Researcher: The target is a DUF2116 family Zn-ribbon domain-containing protein from Flavobacteriia: MSSICKNCGTVIRGRVDKKYCDDSCRSSYHNNKYGDVTRTMRSTHRLLRRNWKILSHYYNNGATEVSYGLLHSEGFIPEYVTGVIVNESTVKYRCYEYTFEIDNEGCIHIDAGYEGY

The starting binder is a nanobody: QVQLQESGGGLVMTGGSLRLSCAVSGRTDSVKVVAWFRQAPGKEREFVSGMLWAFGVTYSADSVKDRFTISRDKTKNTVYLQMNSLKPEDTAVYYCAAQDWLFSRGRNKPEYFDYWGQGTQVTVSS

Predicted complex (target, then binder):
Amino acid sequence: MSSICKNCGTVIRGRVDKKYCDDSCRSSYHNNKYGDVTRTMRSTHRLLRRNWKILSHYYNNGATEVSYGLLHSEGFIPEYVTGVIVNESTVKYRCYEYTFEIDNEGCIHIDAGYEGY
Amino acid sequence: QVQLQESGGGLVMTGGSLRLSCAVSGRTDSVKVVAWFRQAPGKEREFVSGMLWAFGVTYSADSVKDRFTISRDKTKNTVYLQMNSLKPEDTAVYYCAAQDWLFSRGRNKPEYFDYWGQGTQVTVSS
Repeated sequence: MSSICKNCGTVIRGRVDKKYCDDSCRSSYHNNKYGDVTRTMRSTHRLLRRNWKILSHYYNNGATEVSYGLLHSEGFIPEYVTGVIVNESTVKYRCYEYTFEIDNEGCIHIDAGYEGY
Repeated sequence: QVQLQESGGGLVMTGGSLRLSCAVSGRTDSVKVVAWFRQAPGKEREFVSGMLWAFGVTYSADSVKDRFTISRDKTKNTVYLQMNSLKPEDTAVYYCAAQDWLFSRGRNKPEYFDYWGQGTQVTVSS
């Protein structure tokens, strides 16, 4: 009994447990299927970790009000957060155990602690 | 520059529904917040509903939160306001507005929005 290559759809001659024509088809299938998602996940995690590290540094050194320009120069990107708490007039951003607010003067106000609910 | 164009206004009976559209064009990658405001004759412009664009998170004025829903179509750069159970007091010119910054405060205040549409009239008759 012959099988069908998962990557190109060609009939595979030989063993019935063979899933790909060759190592090239195997590599193409796996790179296609997971490569883009894995790169996106790594990029996202890196940015979240960088934001966390920046917030952690300033908070733990007592500098809880910091200009956005300074944080941006160190690679801070405020869209990469783990949570957003919104009401009619305010929003608070969360990056793991840190929360921050962005005031109208371009300063970032950092606080810490997991709020319950 | 960001350009905003509202559509979908009109005359509707009390209890009826309308869906407003706001087409966003220009430098759409700089838009951080899109919100709806309204202004009745003789009154100041008031906040209705808004959205944090990157997050898809929405927020609304208490007076409309049970009746109005803001939504978006990311592929068309369009924001919608679905208005249900309309009342005569909802009669106003409705404006779409945008911010290109993520301020934590003032997101319901017109003075913090830099880009505005021309408005669309909504009239609710009894």

Where do they meet?

Modeller: Numbering each chain sequentially, the binder's CDR2 lies against the target's Val81, Val84, Val86 and Tyr93. CDR3 reaches the target's helical Tyr68, its loop from Asn87 to Thr90, and strand residues Val91 and Ile102. Binder Lys32 forms a salt bridge with target Glu79. Every structure and outcome here is computed, with effects judged by comparing predicted interfaces, and nothing is measured.

Researcher: What does Trp101→Val + Phe103→Leu + Ser104→Asn do to the binder?

Modeller: It is predicted to bind more weakly. Originally, Trp101 touches target Tyr68, Phe103 touches target Asn104, and Ser104 hydrogen-bonds to the backbone of target Val91 and Ile102. The variant cannot be placed reliably, and no single mutation can be blamed.

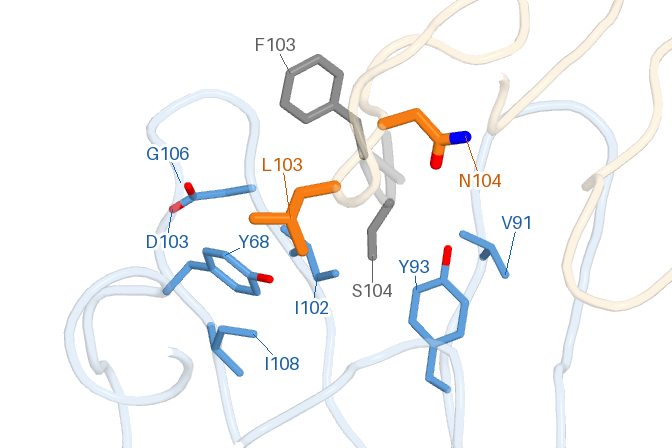
Ser104→Asn and Phe103→Leu overlaid on the earlier pose near target Val91, Tyr93 and Ile102, with old side chains gray, new ones orange and target residues blue. Throughout, dashed lines are the polar contacts of just the one model drawn; the discussion ignores those that don't recur across predictions.

Researcher: And Arg105→Gln, in CDR3?

Modeller: That is expected to enhance affinity, and it is carried forward. Arginine's salt bridge with target Glu101 goes, and glutamine only grazes the target. However, binder Gly106 gains a backbone hydrogen bond with target Ser89, and binder Ala54 meets target Glu79. The benefit may come from how the loop settles.

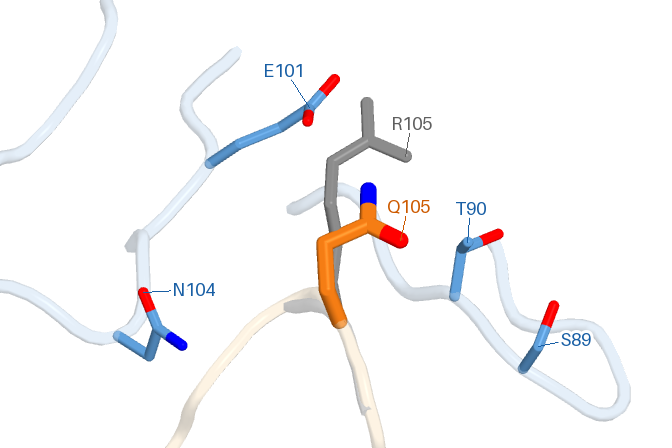
Arg105→Gln with target Ser89, Thr90, Glu101 and Asn104.

Researcher: What about Arg107→Ile?

Modeller: It is predicted to bind far more tightly and becomes the best design so far. Arginine touched target Val91; isoleucine rests against target Ser89, Thr90 and Val91, with a backbone hydrogen bond to Ser89. Binder Leu52 also reaches that valine, and Gln105 hydrogen-bonds to target Glu101, though some other CDR3 contacts disappear. A branched hydrocarbon plausibly suits this partly nonpolar patch better than a long, charged side chain.

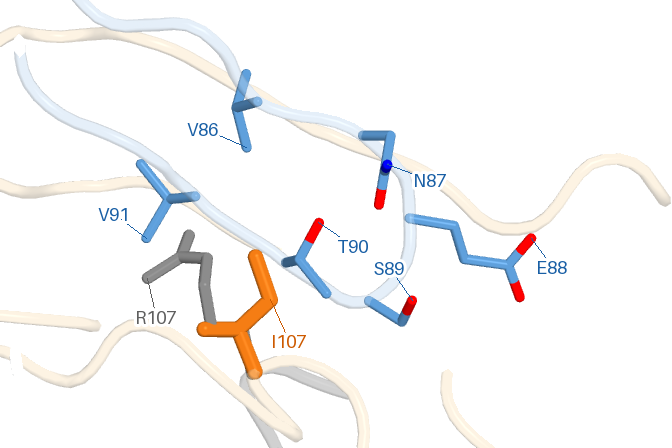
Arg107→Ile beside the target stretch from Val86 to Val91.

Researcher: How does Leu102→Met + Gln105→Arg + Gly106→Ser compare with that design?

Modeller: It is predicted to bind much worse. Beforehand, Leu102 touches target Pro78 and Glu79, while Gln105 and Gly106 hydrogen-bond to target Glu101 and Ser89 respectively. No dependable pose emerges, so which contacts survive is unknown.

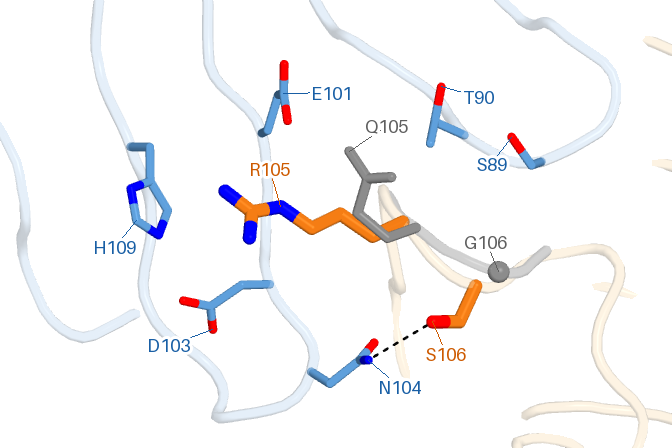
Gln105→Arg and Gly106→Ser with target Ser89, Thr90, Glu101 and Asn104.

Researcher: What happens with Phe55→Tyr, in CDR2?

Modeller: It is predicted to be harmless but no improvement, so phenylalanine stays. Both rings lie against target Glu79, Val81, Val84 and Tyr93. The hydroxyl allows a hydrogen bond to the backbone of target Pro78, while binder Leu102 loses touch with Glu79. The shared aromatic ring probably does the work.

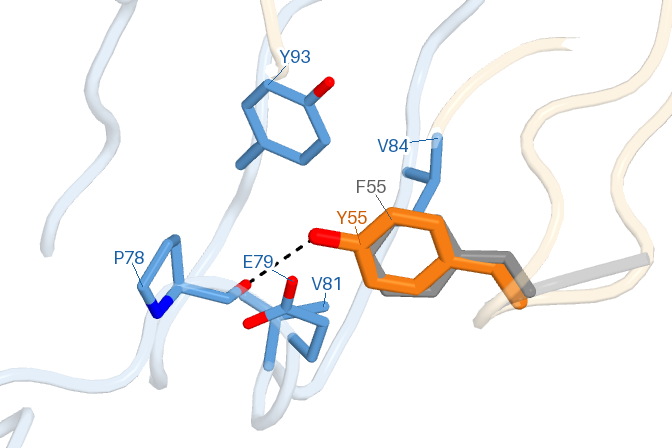
Phe55→Tyr among target Pro78, Glu79, Val81, Val84 and Tyr93.

Researcher: And next door, Ala54→Arg?

Modeller: That is expected to reduce affinity. Like alanine, arginine touches target Glu79, but no salt bridge forms despite their opposite charges. Binder Val57 loses target Val84, and Gln105 loses its bond to target Glu101. The extra bulk may shift the binder without any electrostatic return.

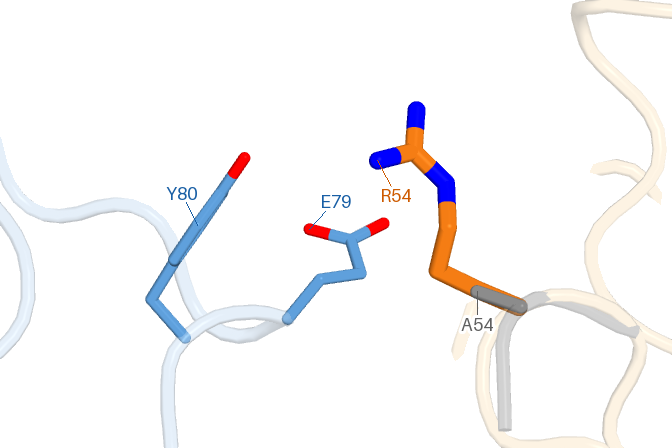
Ala54→Arg near target Glu79 and Tyr80, with the old binder overlaid on the new pose.

Researcher: What does Phe103→Asn do by itself?

Modeller: The prediction is much weaker binding. Phenylalanine only brushes target Val91, Tyr93, Ile102 and Asn104, and the variant has no trustworthy placement. Such light contacts do not explain so large an effect.

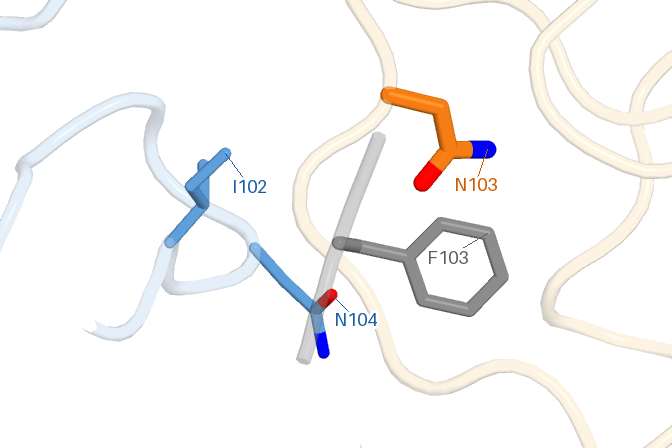
Phe103→Asn overlaid on the earlier pose near target Ile102 and Asn104.

Researcher: And Gln99→Ser + Phe103→Asn + Gly106→Ser?

Modeller: This is predicted to bind worse than the best design so far. Position 99 has no consistent target contact with either residue. Asn103 hydrogen-bonds to target Asn104, and Ser106 keeps the backbone bond to target Ser89, but binder Gln105 trades its bond with target Glu101 for contact with target Asp103. The drop is smaller than for Phe103→Asn alone, suggesting that its surroundings matter.

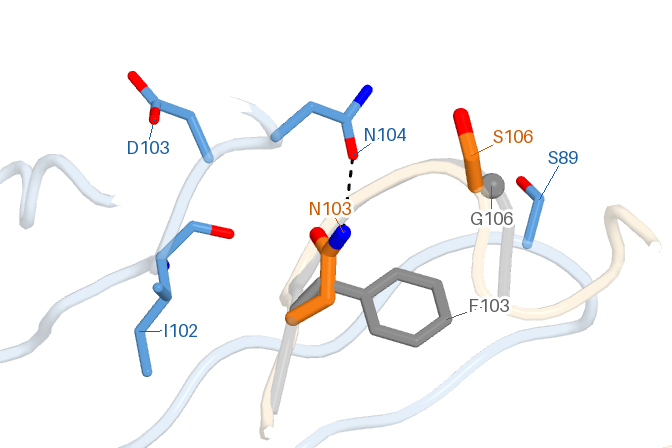
Phe103→Asn and Gly106→Ser with target Ser89, Ile102, Asp103 and Asn104.

Researcher: Back in CDR2, how does Tyr59→Leu fare?

Modeller: It is predicted to be very harmful. Tyrosine spans target Val86 and Glu88, whereas leucine reaches only Val86. Binder Ser104 and Gln105 also lose contacts. Binder Asp62 is no longer close to the like charge of target Glu88, but that does not compensate. The broad ring seems to cover this surface in a way leucine cannot.

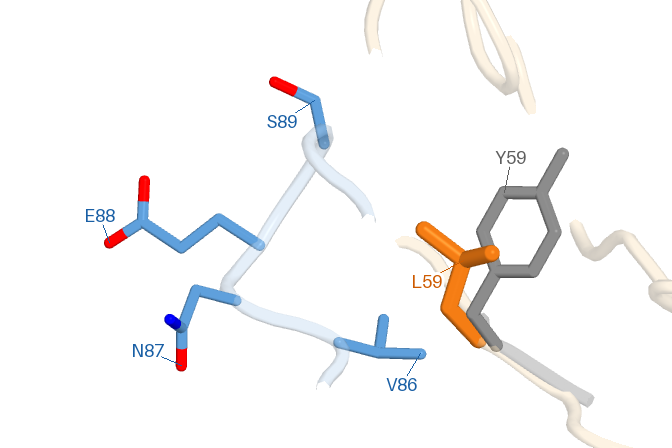
Tyr59→Leu beside target Val86, Asn87, Glu88 and Ser89.

Researcher: What about Asn108→Val, in CDR3?

Modeller: Affinity is expected to fall sharply. Asparagine touches target Glu88 and Ser89; valine keeps only Ser89. Binder Leu52 and Val57 also come away from target Val91 and Val86. A polar amide probably suits this polar loop better. As in the previous step, losing contact with Glu88 accompanies a large predicted loss.

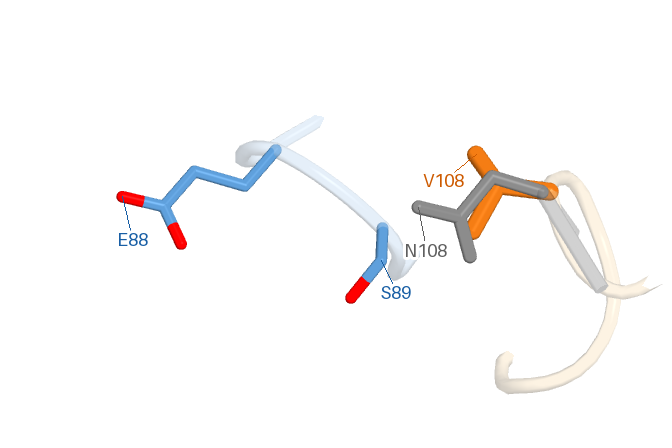
Asn108→Val with target Glu88 and Ser89.

Researcher: And Ala54→Arg + Leu102→Met + Gln105→Arg?

Modeller: Together they are predicted to bind far more weakly. The original residues contact target Glu79, Pro78 and Glu101, but the variant's position is too uncertain to trace replacements. Ala54→Arg was unfavorable alone and may contribute, though this step cannot apportion the loss.

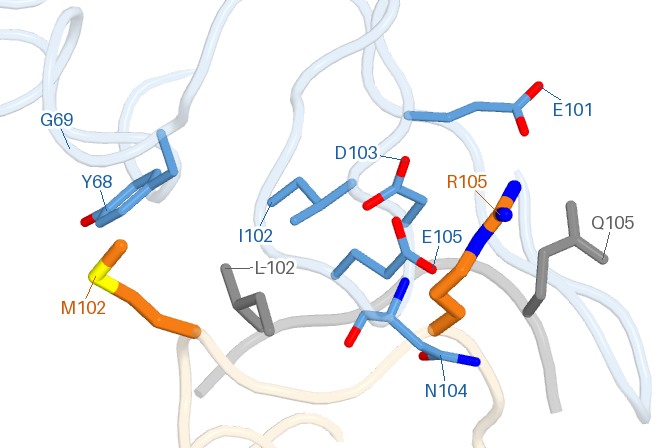
Leu102→Met and Gln105→Arg overlaid on the earlier pose near target Tyr68, Glu101 and Asn104.

Researcher: What does Gly106→Ser do alone?

Modeller: It is predicted to bind worse. The backbone bond to target Ser89 remains, and binder Phe103 gains contact with target Asn104, so the contacts do not account for it. Glycine allows backbone angles that other residues resist, which this loop may need.

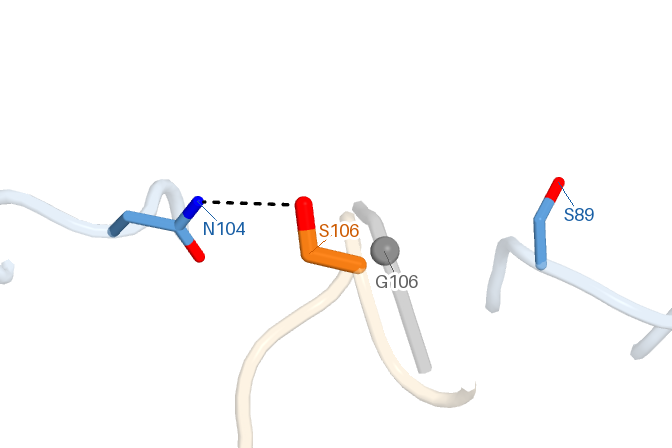
Gly106→Ser with target Ser89 and Asn104.

Researcher: How about Phe55→Pro + Thr58→Arg + Ser104→Glu?

Modeller: That is expected to reduce affinity greatly, with no reliable pose. Proline removes the ring that sat against target Val81, Val84 and Tyr93. Thr58 only skimmed target Val86. Glutamate puts a larger, negative side chain where serine bonded to the target's backbone, near target Glu101. Any of the three could contribute.

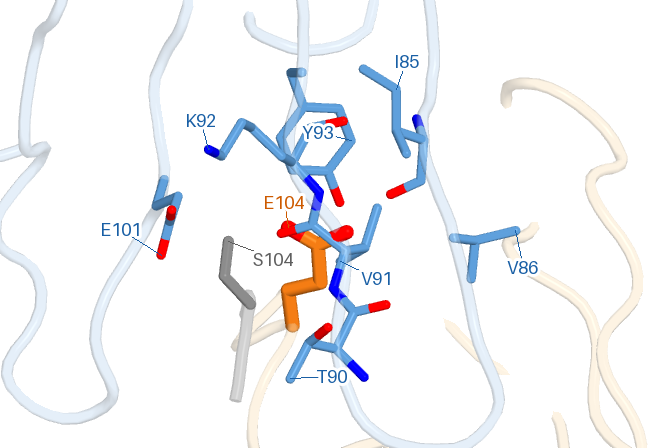
Ser104→Glu overlaid on the earlier pose near target Val91, Tyr93 and Glu101.

Researcher: And Tyr112→Lys, late in CDR3?

Modeller: Predicted binding is essentially unchanged, and tyrosine is retained. Its ring leans on target Asn104, while lysine hydrogen-bonds to the same residue. Either kind of contact appears acceptable.

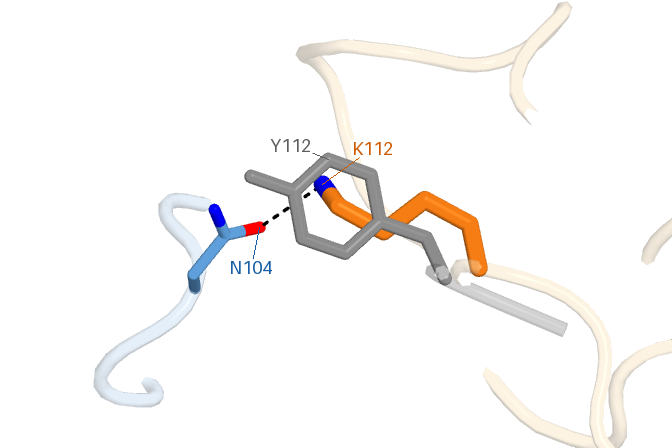
Tyr112→Lys beside target Asn104.

Researcher: What comes of Leu102→Met + Phe103→Asn + Gln105→Arg?

Modeller: This is predicted to bind better, and it takes over as the best design so far. Position 102 moves from target Pro78 and Glu79 to the helix, where methionine meets target Tyr68 and His72. Asn103 has no lasting contact, and Arg105 lies against target Asn104 instead of bonding to target Glu101. Binder Trp101 gains target Pro78 and Tyr93, while Lys32 loses its salt bridge and Ser104 its backbone bond with target Val91.

Each of these mutations appeared earlier in unfavorable variants. Together they may let CDR3 rearrange, trading some polar bonds for nonpolar contact, but none can take the credit alone.

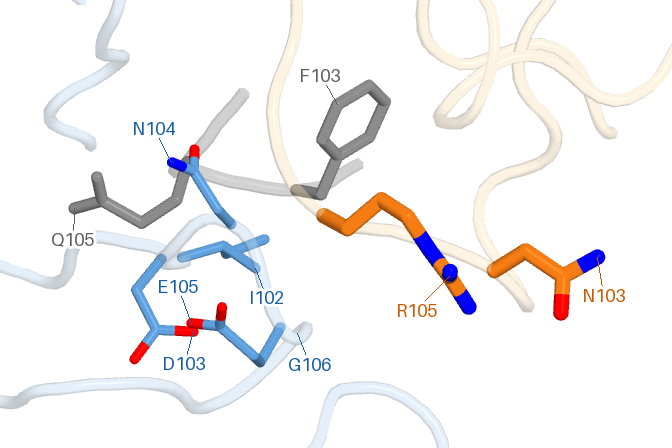
Gln105→Arg and Phe103→Asn near target Ile102, Asp103 and Asn104, with the old binder overlaid on the new pose.

Researcher: From there, what does Ala54→Arg + Gly106→Ser + Tyr112→Gly do?

Modeller: Much weaker binding is predicted, and the pose becomes uncertain. Beforehand, Ala54 touches target Glu79, Gly106 grazes target Asp103 and Asn104, and Tyr112 both touches and hydrogen-bonds to that asparagine. Glycine at 112 leaves no side chain for either role, and the other two mutations were already unfavorable singly.

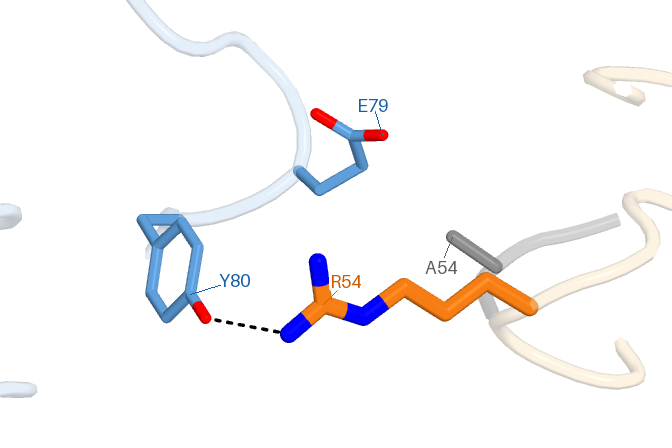
Ala54→Arg with target Glu79 and Tyr80.

Researcher: And just Gly106→Ser on this design?

Modeller: It is predicted to be severely harmful, leaving no credible pose. Glycine's faint contact with target Asp103 and Asn104 cannot explain that. Serine is disfavored in both CDR3 arrangements, which again suggests a need for flexibility or minimal bulk.

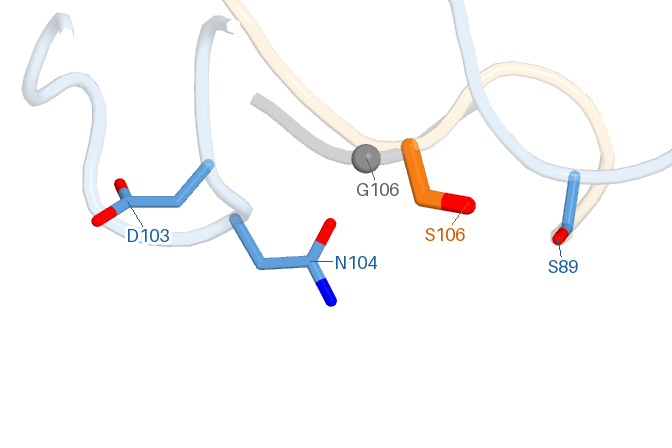
Gly106→Ser with target Ser89, Asp103 and Asn104.

Researcher: Which design is best overall?

Modeller: The one with Leu102→Met + Phe103→Asn + Arg107→Ile, position 105 having returned to arginine. It is predicted to bind far more tightly than the start, with moderate confidence in the interface. Its sequence is: QVQLQESGGGLVMTGGSLRLSCAVSGRTDSVKVVAWFRQAPGKEREFVSGMLWAFGVTYSADSVKDRFTISRDKTKNTVYLQMNSLKPEDTAVYYCAAQDWMNSRGINKPEYFDYWGQGTQVTVSS

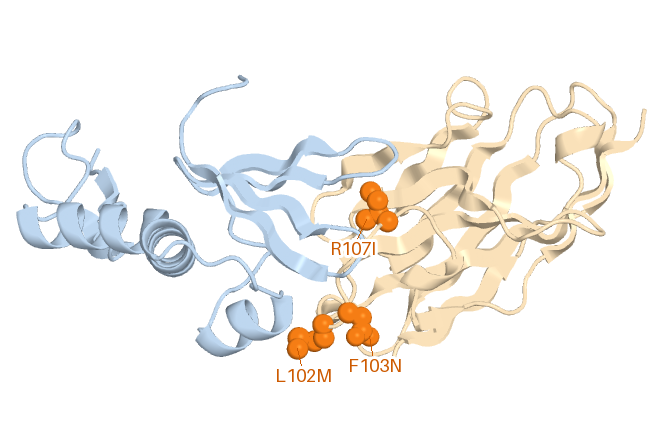
The whole final complex, with the target pale blue, the binder pale orange and side chains that differ from the start as orange spheres.

Researcher: What does this target want from a binder?

Modeller: The predictions favor nonpolar cover for its strands: isoleucine at binder position 107 against target Val91, an aromatic ring at 55 against target Val81, Val84 and Tyr93, and tyrosine at 59 across target Val86 and Glu88. Beside the target's Glu88 and Ser89, they favor polar asparagine at 108. Within CDR3, they favor glycine at 106 and the combination of Met102, Asn103 and Arg105, with binder Trp101 and Met102 meeting target Tyr68. Position 112 accepts tyrosine or lysine against target Asn104.

They argue against arginine at 54, leucine at 59, valine at 108, serine at 106 and asparagine at 103 without its partners. They also caution against counting on charge pairing, since both starting salt bridges are absent from the design predicted to bind best.